# Reading an antibody interface with a plasmid stabilization protein

The target is a plasmid stabilization protein from Pasteurellaceae, or possibly one domain of it. Its binding site spans helices, a loop and part of a strand.

Target sequence: MAKPWVVTDKARKNIAKILDDVVEYTSHTETGIRLYNELVEKFNLIGMLPKCGKLRADQMGTREVFARSYRIVYQEFDDHIKILTVIHSRQFYPPRVKR

The binder is an antibody Fv with this starting sequence: VH: QVQLQQSDAELVKPGASVKISCKASGYTFNDEVFHWAKQKPEQGLEWIGYILQAFEITKYNEKFKGKATLTADKSSSTAYMQLNSLTSEDSAVYFCKRDESDHWGQGTTLTVSS VL: DIQMTQSPASLSVSVGETVTITCRASENIKKGLAWYQQKQGKSPQLLVYAASKLADGVPSRFSGSGSGTQYSLKINSLQSEDFGSYYCQHSWSLPLTFGGGTRLEIK

Predicted structure:
């Protein structure tokens, strides 16, 4: 049985900014819907397989997975998954530009 | 089975505002994407915008920024569209629609008359 | 914005005929295209998504094709219930533009 997921207020604000940036960066060639759907699919996967993410050394009990270049940090509880943060991967994001 | 039930037809005066509702039933998870579209009689369809219900994130067609405001109530699985500063050009049938399915609401006729 | 040029604007045909409706996008939309049918007084209903995939419950006499900027909806052996309006819509970028529509009437 897949665990339901919830997002924190921080994660929701993270996602809102990411979607705004993607739409703006691509000159609307990205509708935001594709990235939204990818995030939701990844959250659903975490609900099905809570231990699929790599354990984080700096925050006890948290794990991470990726959707595209975005890092999803989450915590498993007995009855749900809590999505704590969604952030762009550092160092791997080239200065923009461009595309 | 998912159904989208929109609010009843509205007859309003110029300058007023109206709020059209779109209630989803049969499936109510926080992952829905709702679109809104406008259709004037004997004319084509125009896309107004969408709302990502799970996160309450909106995107608008530039033509409708300032005219339309999209919101959602997660607990009731209802999406809303408010239309402001109404004129006769806003008289149309308005539809809501889920993104990844063929479910459209039945349409809400808005008539703006002086 | 990506413009969708739909043709013909109207068509008068008889039951049993085969019709083709076309949409041209001003830019490559990578098969991000849907076709809708709208009967008078009703909401649109999805016929085809991803350019060529039939929606559930849609009769096989409908088919979609195309890629890049050129897309078509074909209706083989037209039935009386097929009369109405047809619209294409792209979903590749914002805004999600509709074609101007094709009204299919009984001859």
């Amino acid at each position: 049985m897949a665990k339901p997921w919830v997002v924190t207020d921080k994660a929701r604000k993270n996602i809102a900014k990411i979607l705004d940036d993607v739409v703006e960066y691509t000159s609307h060639t990205e509708t935001g819907i594709r990235l939204y759907n990818e995030l939701v699919e990844k959250f659903n996967l975490i609900g099905m397989l809570p231990k699929c993410g790599k354990l984080r050394a700096d925050q006890m009990g948290t794990r991470e997975v990726f959707a595209r270049s975005y890092r999803i940090v989450y915590q498993e509880f007995d009855d749900h998954i809590k999505i704590l943060t969604v952030i762009h991967s550092r160092q791997f994001y080239p200065p923009r530009v461009k595309r | 089975q998912v159904q989208l039930q929109q609010s009843d037809a509205e007859l309003v005066k110029p300058g007023a505002s109206v709020k059209i509702s779109c209630k989803a039933s049969g499936y109510t998870f926080n992952d829905e994407v709702f679109h809104w579209a406008k259709q004037k009689p004997e004319q084509g369809l125009e896309w107004i915008g969408y709302i990502l219900q799970a996160f309450e994130i909106t995107k608008y067609n530039e033509k409708f920024k300032g005219k339309a405001t999209l919101t959602a109530d997660k607990s009731s699985s209802t999406a809303y569209m408010q239309l402001n500063s109404l004129t006769s050009e806003d008289s149309a049938v308005y539809f809501c629609k889920r993104d990844e399915s063929d479910h459209w609401g039945q349409g809400t006729t808005l008539t703006v008359s002086s | 914005d990506i413009q969708m040029t739909q043709s013909p604007a109207s068509l008068s045909v008889s039951v049993g005929e085969t019709v083709t409706i076309t949409c041209r996008a001003s830019e490559n939309i990578k098969k991000g295209l849907a076709w809708y049918q709208q009967k008078q007084g009703k909401s649109p209903q999805l016929l085809v998504y991803a350019a060529s995939k039939l929606a559930d419950g849609v009769p096989s006499r409908f088919s979609g094709s195309g890629s890049g900027t050129q897309y078509s909806l074909k209706i083989n052996s037209l039935q009386s219930e097929d009369f109405g309006s047809y619209y294409c819509q792209h979903s590749w970028s914002l805004p999600l533009t509709f074609g101007g529509g094709t009204r299919l009437e009984i001859k």

Numbering runs sequentially along each chain rather than following an antibody scheme. The target site includes strand residues W5 and V7, helical residues from R12 to V23, loop residues S27 and H28, and helical residues from T29 to N44. All structures and binding effects here are computed, not measured. Each trial modifies the working design, the best one so far.

## The rim around target V23 and T29

Are heavy-chain Y50N and K59I together predicted to be enhancing, neutral or detrimental for affinity? Strongly detrimental. In the working design, heavy-chain Y50 hydrogen-bonds to the target's T31 backbone and rests against I33, while heavy-chain K59 forms a salt bridge with target D20. The variant cannot be placed reliably. Losing the ring, the charge or both may be responsible.

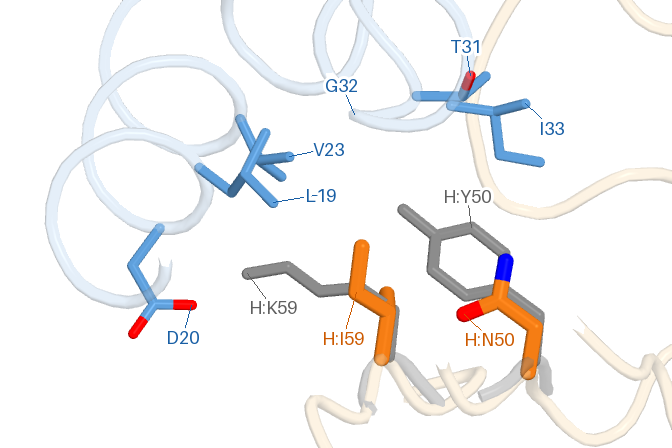
Heavy-chain Y50N and K59I overlaid on the earlier pose, with old side chains gray, new ones orange, and target residues including D20, T31 and I33 blue. In every panel, a dashed line is a polar contact in that particular model; a bond that most other predictions lack is treated as absent in the text.

What do heavy-chain Y50F and light-chain L94F do to the modelled strength of the complex? They weaken it greatly. Light-chain L94 originally fits against target V23, H28 and T31. One replacement removes a hydroxyl and the other adds bulk, but without a dependable structure neither can be singled out.

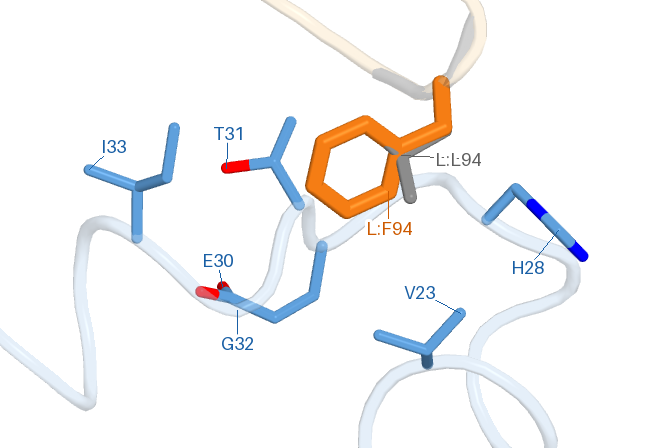
Light-chain L94F overlaid on the earlier pose near target V23, H28 and T31.

Suppose light-chain S93H is present: is the antibody expected to become a poorer binder? No, about as good as before. Serine sits against target T29, whereas histidine only grazes S27 and T29. Small gains and losses elsewhere may cancel, and serine stays.

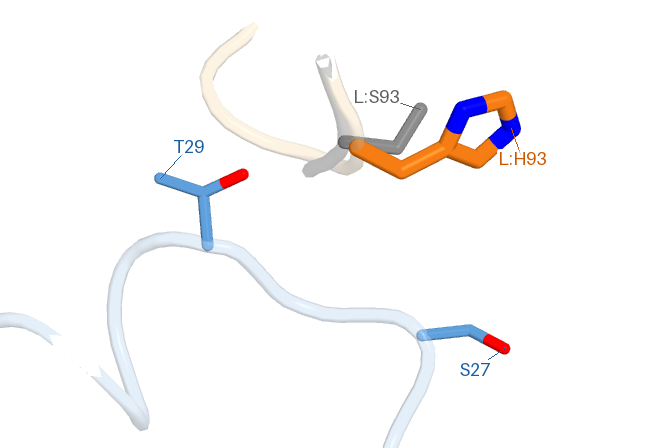
Light-chain S93H near target S27 and T29, with the old binder overlaid on the new pose.

## The helical face from target E30 to V40

To ask something basic, what does heavy-chain D99H do to predicted affinity? It raises it greatly, and joins the working design. Both side chains touch target I33, but histidine adds a hydrogen bond to target E30. Exchanging a negative charge for a hydrogen-bond donor near that glutamate plausibly explains the gain. The binder also shifts: light-chain W92 reaches the target's S27 backbone and H28, while heavy-chain Y50 and light-chain L94 lose their hydrogen bonds to the target.

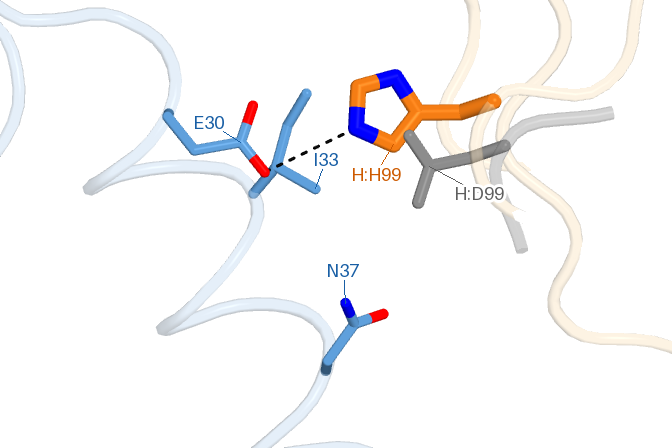
Heavy-chain D99H beside target E30, I33 and N37.

Is the target predicted to be bound less tightly after heavy-chain A54Y and light-chain L96V? Yes, much less tightly. Tyrosine keeps alanine's contact with target Y36 and extends to W5 and V40, but heavy-chain D31 loses its backbone hydrogen bond to target Y36. Valine gives up a faint touch on target T29. The contacts do not clearly explain so large a drop.

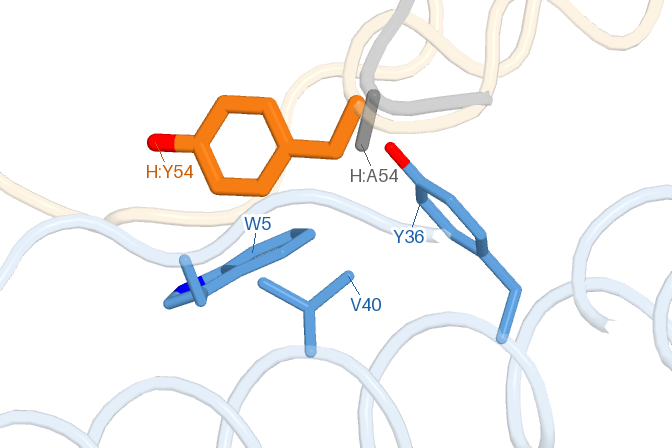
Heavy-chain A54Y among target W5, Y36 and V40.

## The hydrophobic patch and the target loop

How should the computed effect of heavy-chain F55V and H99Y be classified: enhancing, neutral or detrimental? Detrimental. Phenylalanine spreads across target W5, V7, I15, Y36, V40 and F43, of which valine retains only Y36. Tyrosine still touches target I33 but lacks histidine's bond to E30. That missing bond is a plausible cost, though the two effects are not separated.

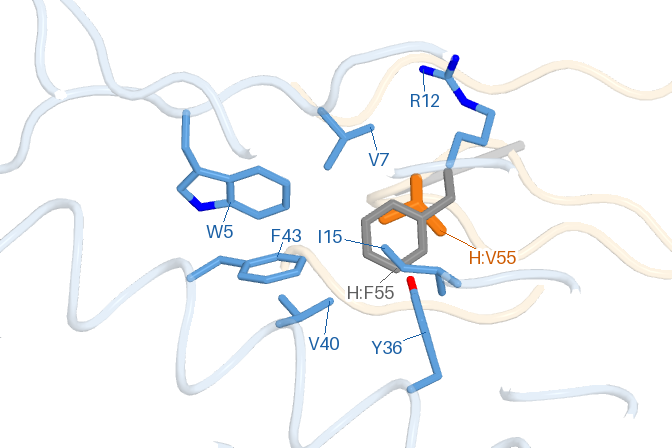
Heavy-chain F55V with target W5, V7, I15, Y36 and F43.

What happens to the predicted strength of the complex with heavy-chain L52P, F55N and I57H? It falls sharply. The original side chains cover a hydrophobic surface that includes target I15, A16 and Y36, and the variant finds no trustworthy binding position. Polar groups probably suit this surface poorly, and proline may distort the binder's CDR-H2 loop.

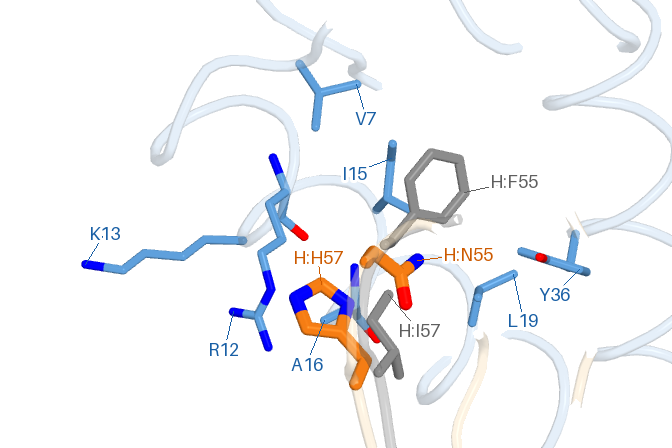
Heavy-chain F55N and I57H overlaid on the earlier pose near target I15, A16 and Y36.

Suppose heavy-chain Q53Y and H99Y accompany light-chain W92K: is a poorer binder expected? Yes, a far poorer one. Heavy-chain position 53 only brushes target Y36 either way, and the bond to target E30 disappears again. Lysine loses tryptophan's hydrogen bond to the target's S27 backbone, although new backbone bonds form nearby. H99Y is a recurring suspect, but is not isolated.

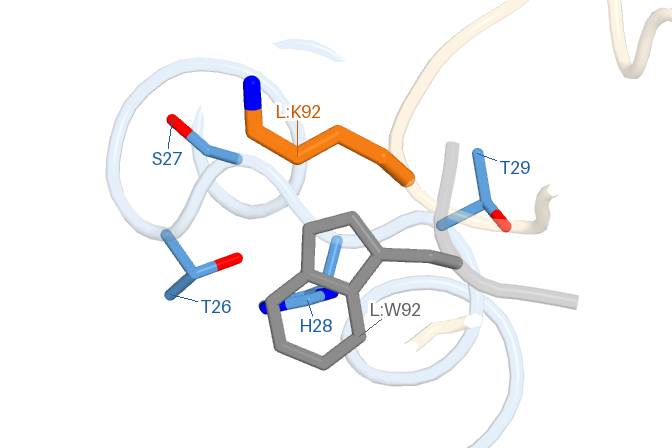
Light-chain W92K beside target S27, H28 and T29.

Simply put, what do heavy-chain V33L and light-chain S91T do to modelled affinity? They reduce it greatly. The valine nestles against target I33 and Y36, while the serine skims target H28, T29 and E30. Both replacements add bulk, so crowding is possible, but the variant's placement is too uncertain to tell.

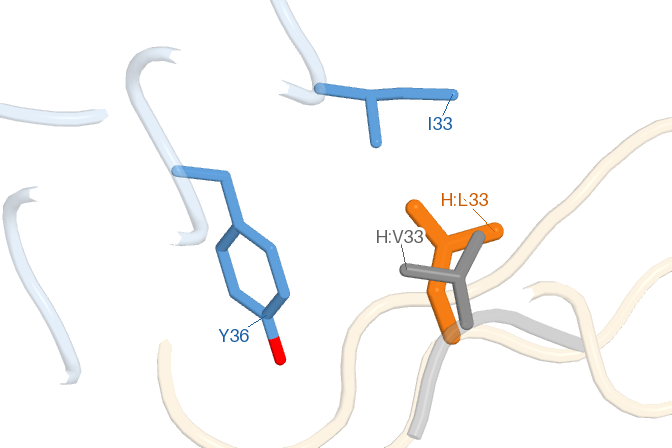
Heavy-chain V33L overlaid on the earlier pose beside target I33 and Y36.

Should we expect looser binding after heavy-chain A54Y with light-chain W92L and L94I? Yes, far looser in the prediction. A54Y again coincides with loss of the bond between heavy-chain D31 and target Y36. Leucine touches target S27 but cannot donate tryptophan's side-chain hydrogen bond, and isoleucine makes no lasting contact. Heavy-chain E100 also comes close to target E30, which may add repulsion.

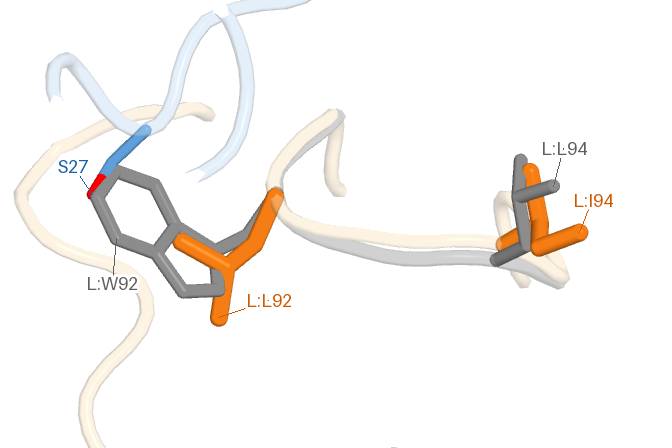
Light-chain W92L and L94I with target S27, the old binder overlaid on the new pose.

Is the predicted effect of heavy-chain Y50N, F55H and I57V enhancing, neutral or detrimental? Strongly detrimental. Heavy-chain Y50 now only grazes the target, but F55 covers the hydrophobic patch and I57 lies against target I15 and A16. No reliable complex emerges, perhaps because the smaller or more polar replacements cover that surface less well.

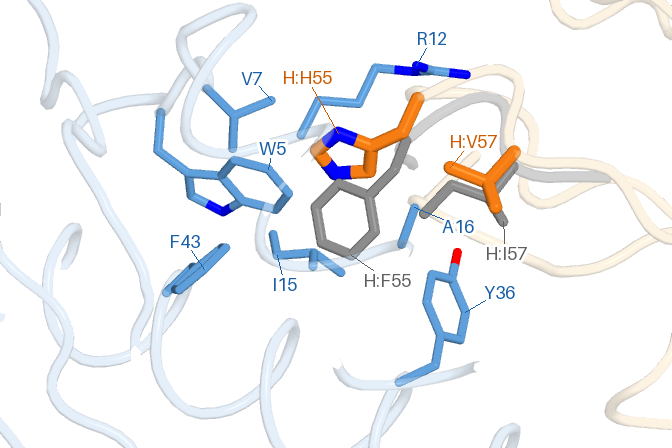
Heavy-chain F55H and I57V overlaid on the earlier pose near target W5, I15, A16 and Y36.

What do heavy-chain N30P and F55V plus light-chain G32Q do to the computed strength of the complex? They strengthen it, and all three enter the working design. Glutamine reaches target H28, where glycine has no stable contact, and proline newly brushes target Y36 and N44. Valine covers less than phenylalanine but keeps target W5 and Y36, while heavy-chain A54 and I57 pick up target V40 and R12, respectively. Valine is evidently tolerated here, though no single replacement can claim the gain.

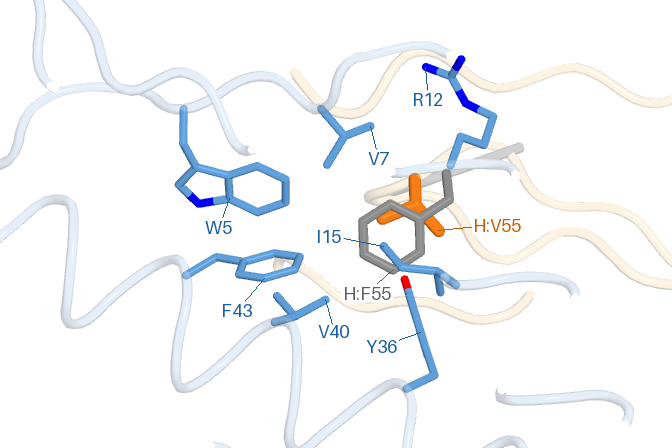
Heavy-chain F55V with target W5, V7, R12, Y36 and V40.

Suppose heavy-chain I57V comes alone: is the antibody predicted to bind more poorly? Yes, more poorly. Isoleucine lies against target R12, I15 and A16, whereas valine reaches only A16. Heavy-chain V55 takes up contact with target I15, but apparently does not make up for isoleucine's extra carbon.

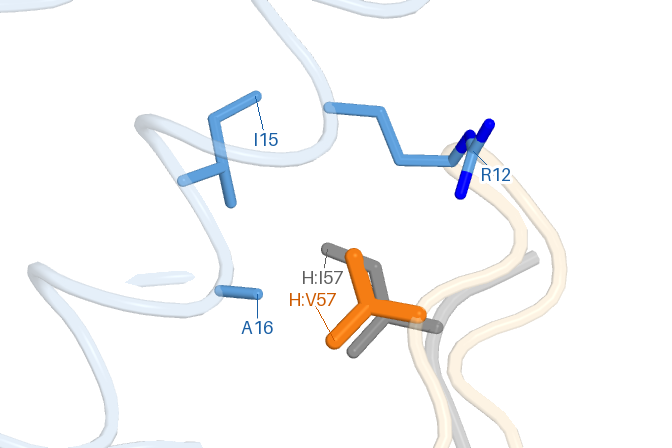
Heavy-chain I57V beside target R12, I15 and A16.

In plain terms, what do light-chain W92K and L94Y do to predicted affinity? They raise it, and both are carried forward. Tyrosine keeps leucine's contact with target T29 and extends to V23. Lysine gives up some of tryptophan's hydrogen bonds but stays against target S27 and pairs its backbone with that of H28. Heavy-chain D31 also regains its bond to target Y36. Tyrosine's reach may help, though the credit belongs to the pair.

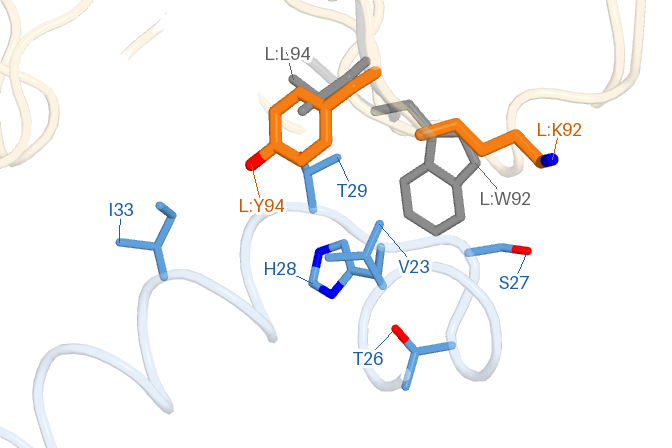
Light-chain W92K and L94Y with target V23, S27, H28 and T29.

Is the target expected to be held less tightly after light-chain Q32Y? No, about equally tightly. Glutamine hydrogen-bonds to the target's S27 backbone and touches H28, while tyrosine leans against both without that bond. The added packing may offset the loss, and the working design keeps glutamine.

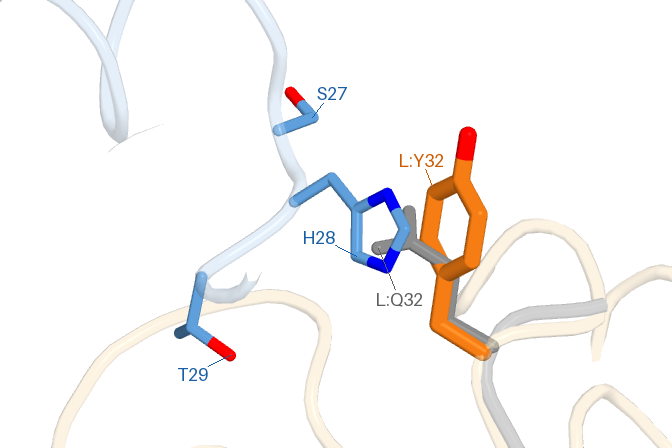
Light-chain Q32Y beside target S27, H28 and T29.

Do heavy-chain E32D, V55T and I57V count as enhancing, neutral or detrimental for modelled affinity? Strongly detrimental. Heavy-chain E32 bonds to target Y36 through its backbone, and heavy-chain V55 touches target W5, V7 and Y36. The variant has no dependable placement. I57V is already unfavorable alone, and threonine's hydroxyl may suit the hydrophobic patch poorly.

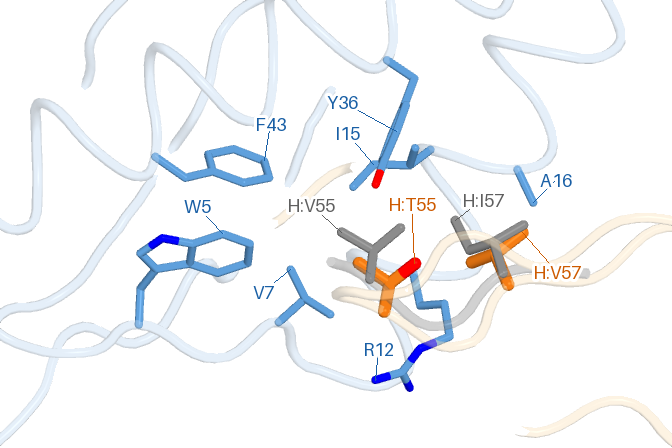
Heavy-chain V55T and I57V overlaid on the earlier pose near target W5, V7, I15 and Y36.

## The whole interface

The best design carries heavy-chain N30P, F55V and D99H with light-chain G32Q, W92K and L94Y. It is predicted to bind far better than the starting design, and its interface is modelled with confidence.

Its sequence is: VH: QVQLQQSDAELVKPGASVKISCKASGYTFPDEVFHWAKQKPEQGLEWIGYILQAVEITKYNEKFKGKATLTADKSSSTAYMQLNSLTSEDSAVYFCKRHESDHWGQGTTLTVSS VL: DIQMTQSPASLSVSVGETVTITCRASENIKKQLAWYQQKQGKSPQLLVYAASKLADGVPSRFSGSGSGTQYSLKINSLQSEDFGSYYCQHSKSYPLTFGGGTRLEIK

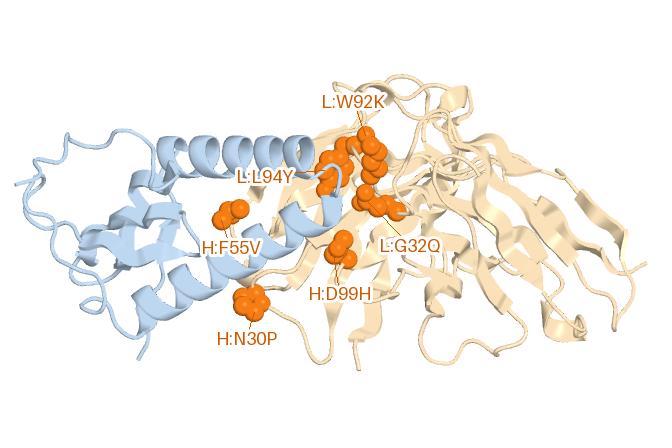
The final complex, with the target pale blue, the binder pale orange, and side chains that differ from the start as orange spheres.

The predictions most clearly favor histidine at heavy-chain 99, bonding to target E30 and resting on I33, and isoleucine at heavy-chain 57, spanning target R12, I15 and A16. Both are supported by single replacements. Around target W5, V7 and Y36, the favored surface is nonpolar: heavy-chain V33, L52, a small A54, and valine or phenylalanine at 55. Heavy-chain K59 supplies a positive charge opposite target D20.

At the target's S27 and H28, light-chain 32 accepts glutamine or tyrosine. Light-chain K92 is favored in company with Y94, whose ring reaches target V23 and T29.

The predictions argue against aspartate at heavy-chain 99 and against shortening heavy-chain I57. Less certainly, because the evidence comes from combined replacements, they also discourage polar side chains at heavy-chain 55, tyrosine at heavy-chain 54 or 99, and giving up heavy-chain Y50 or K59.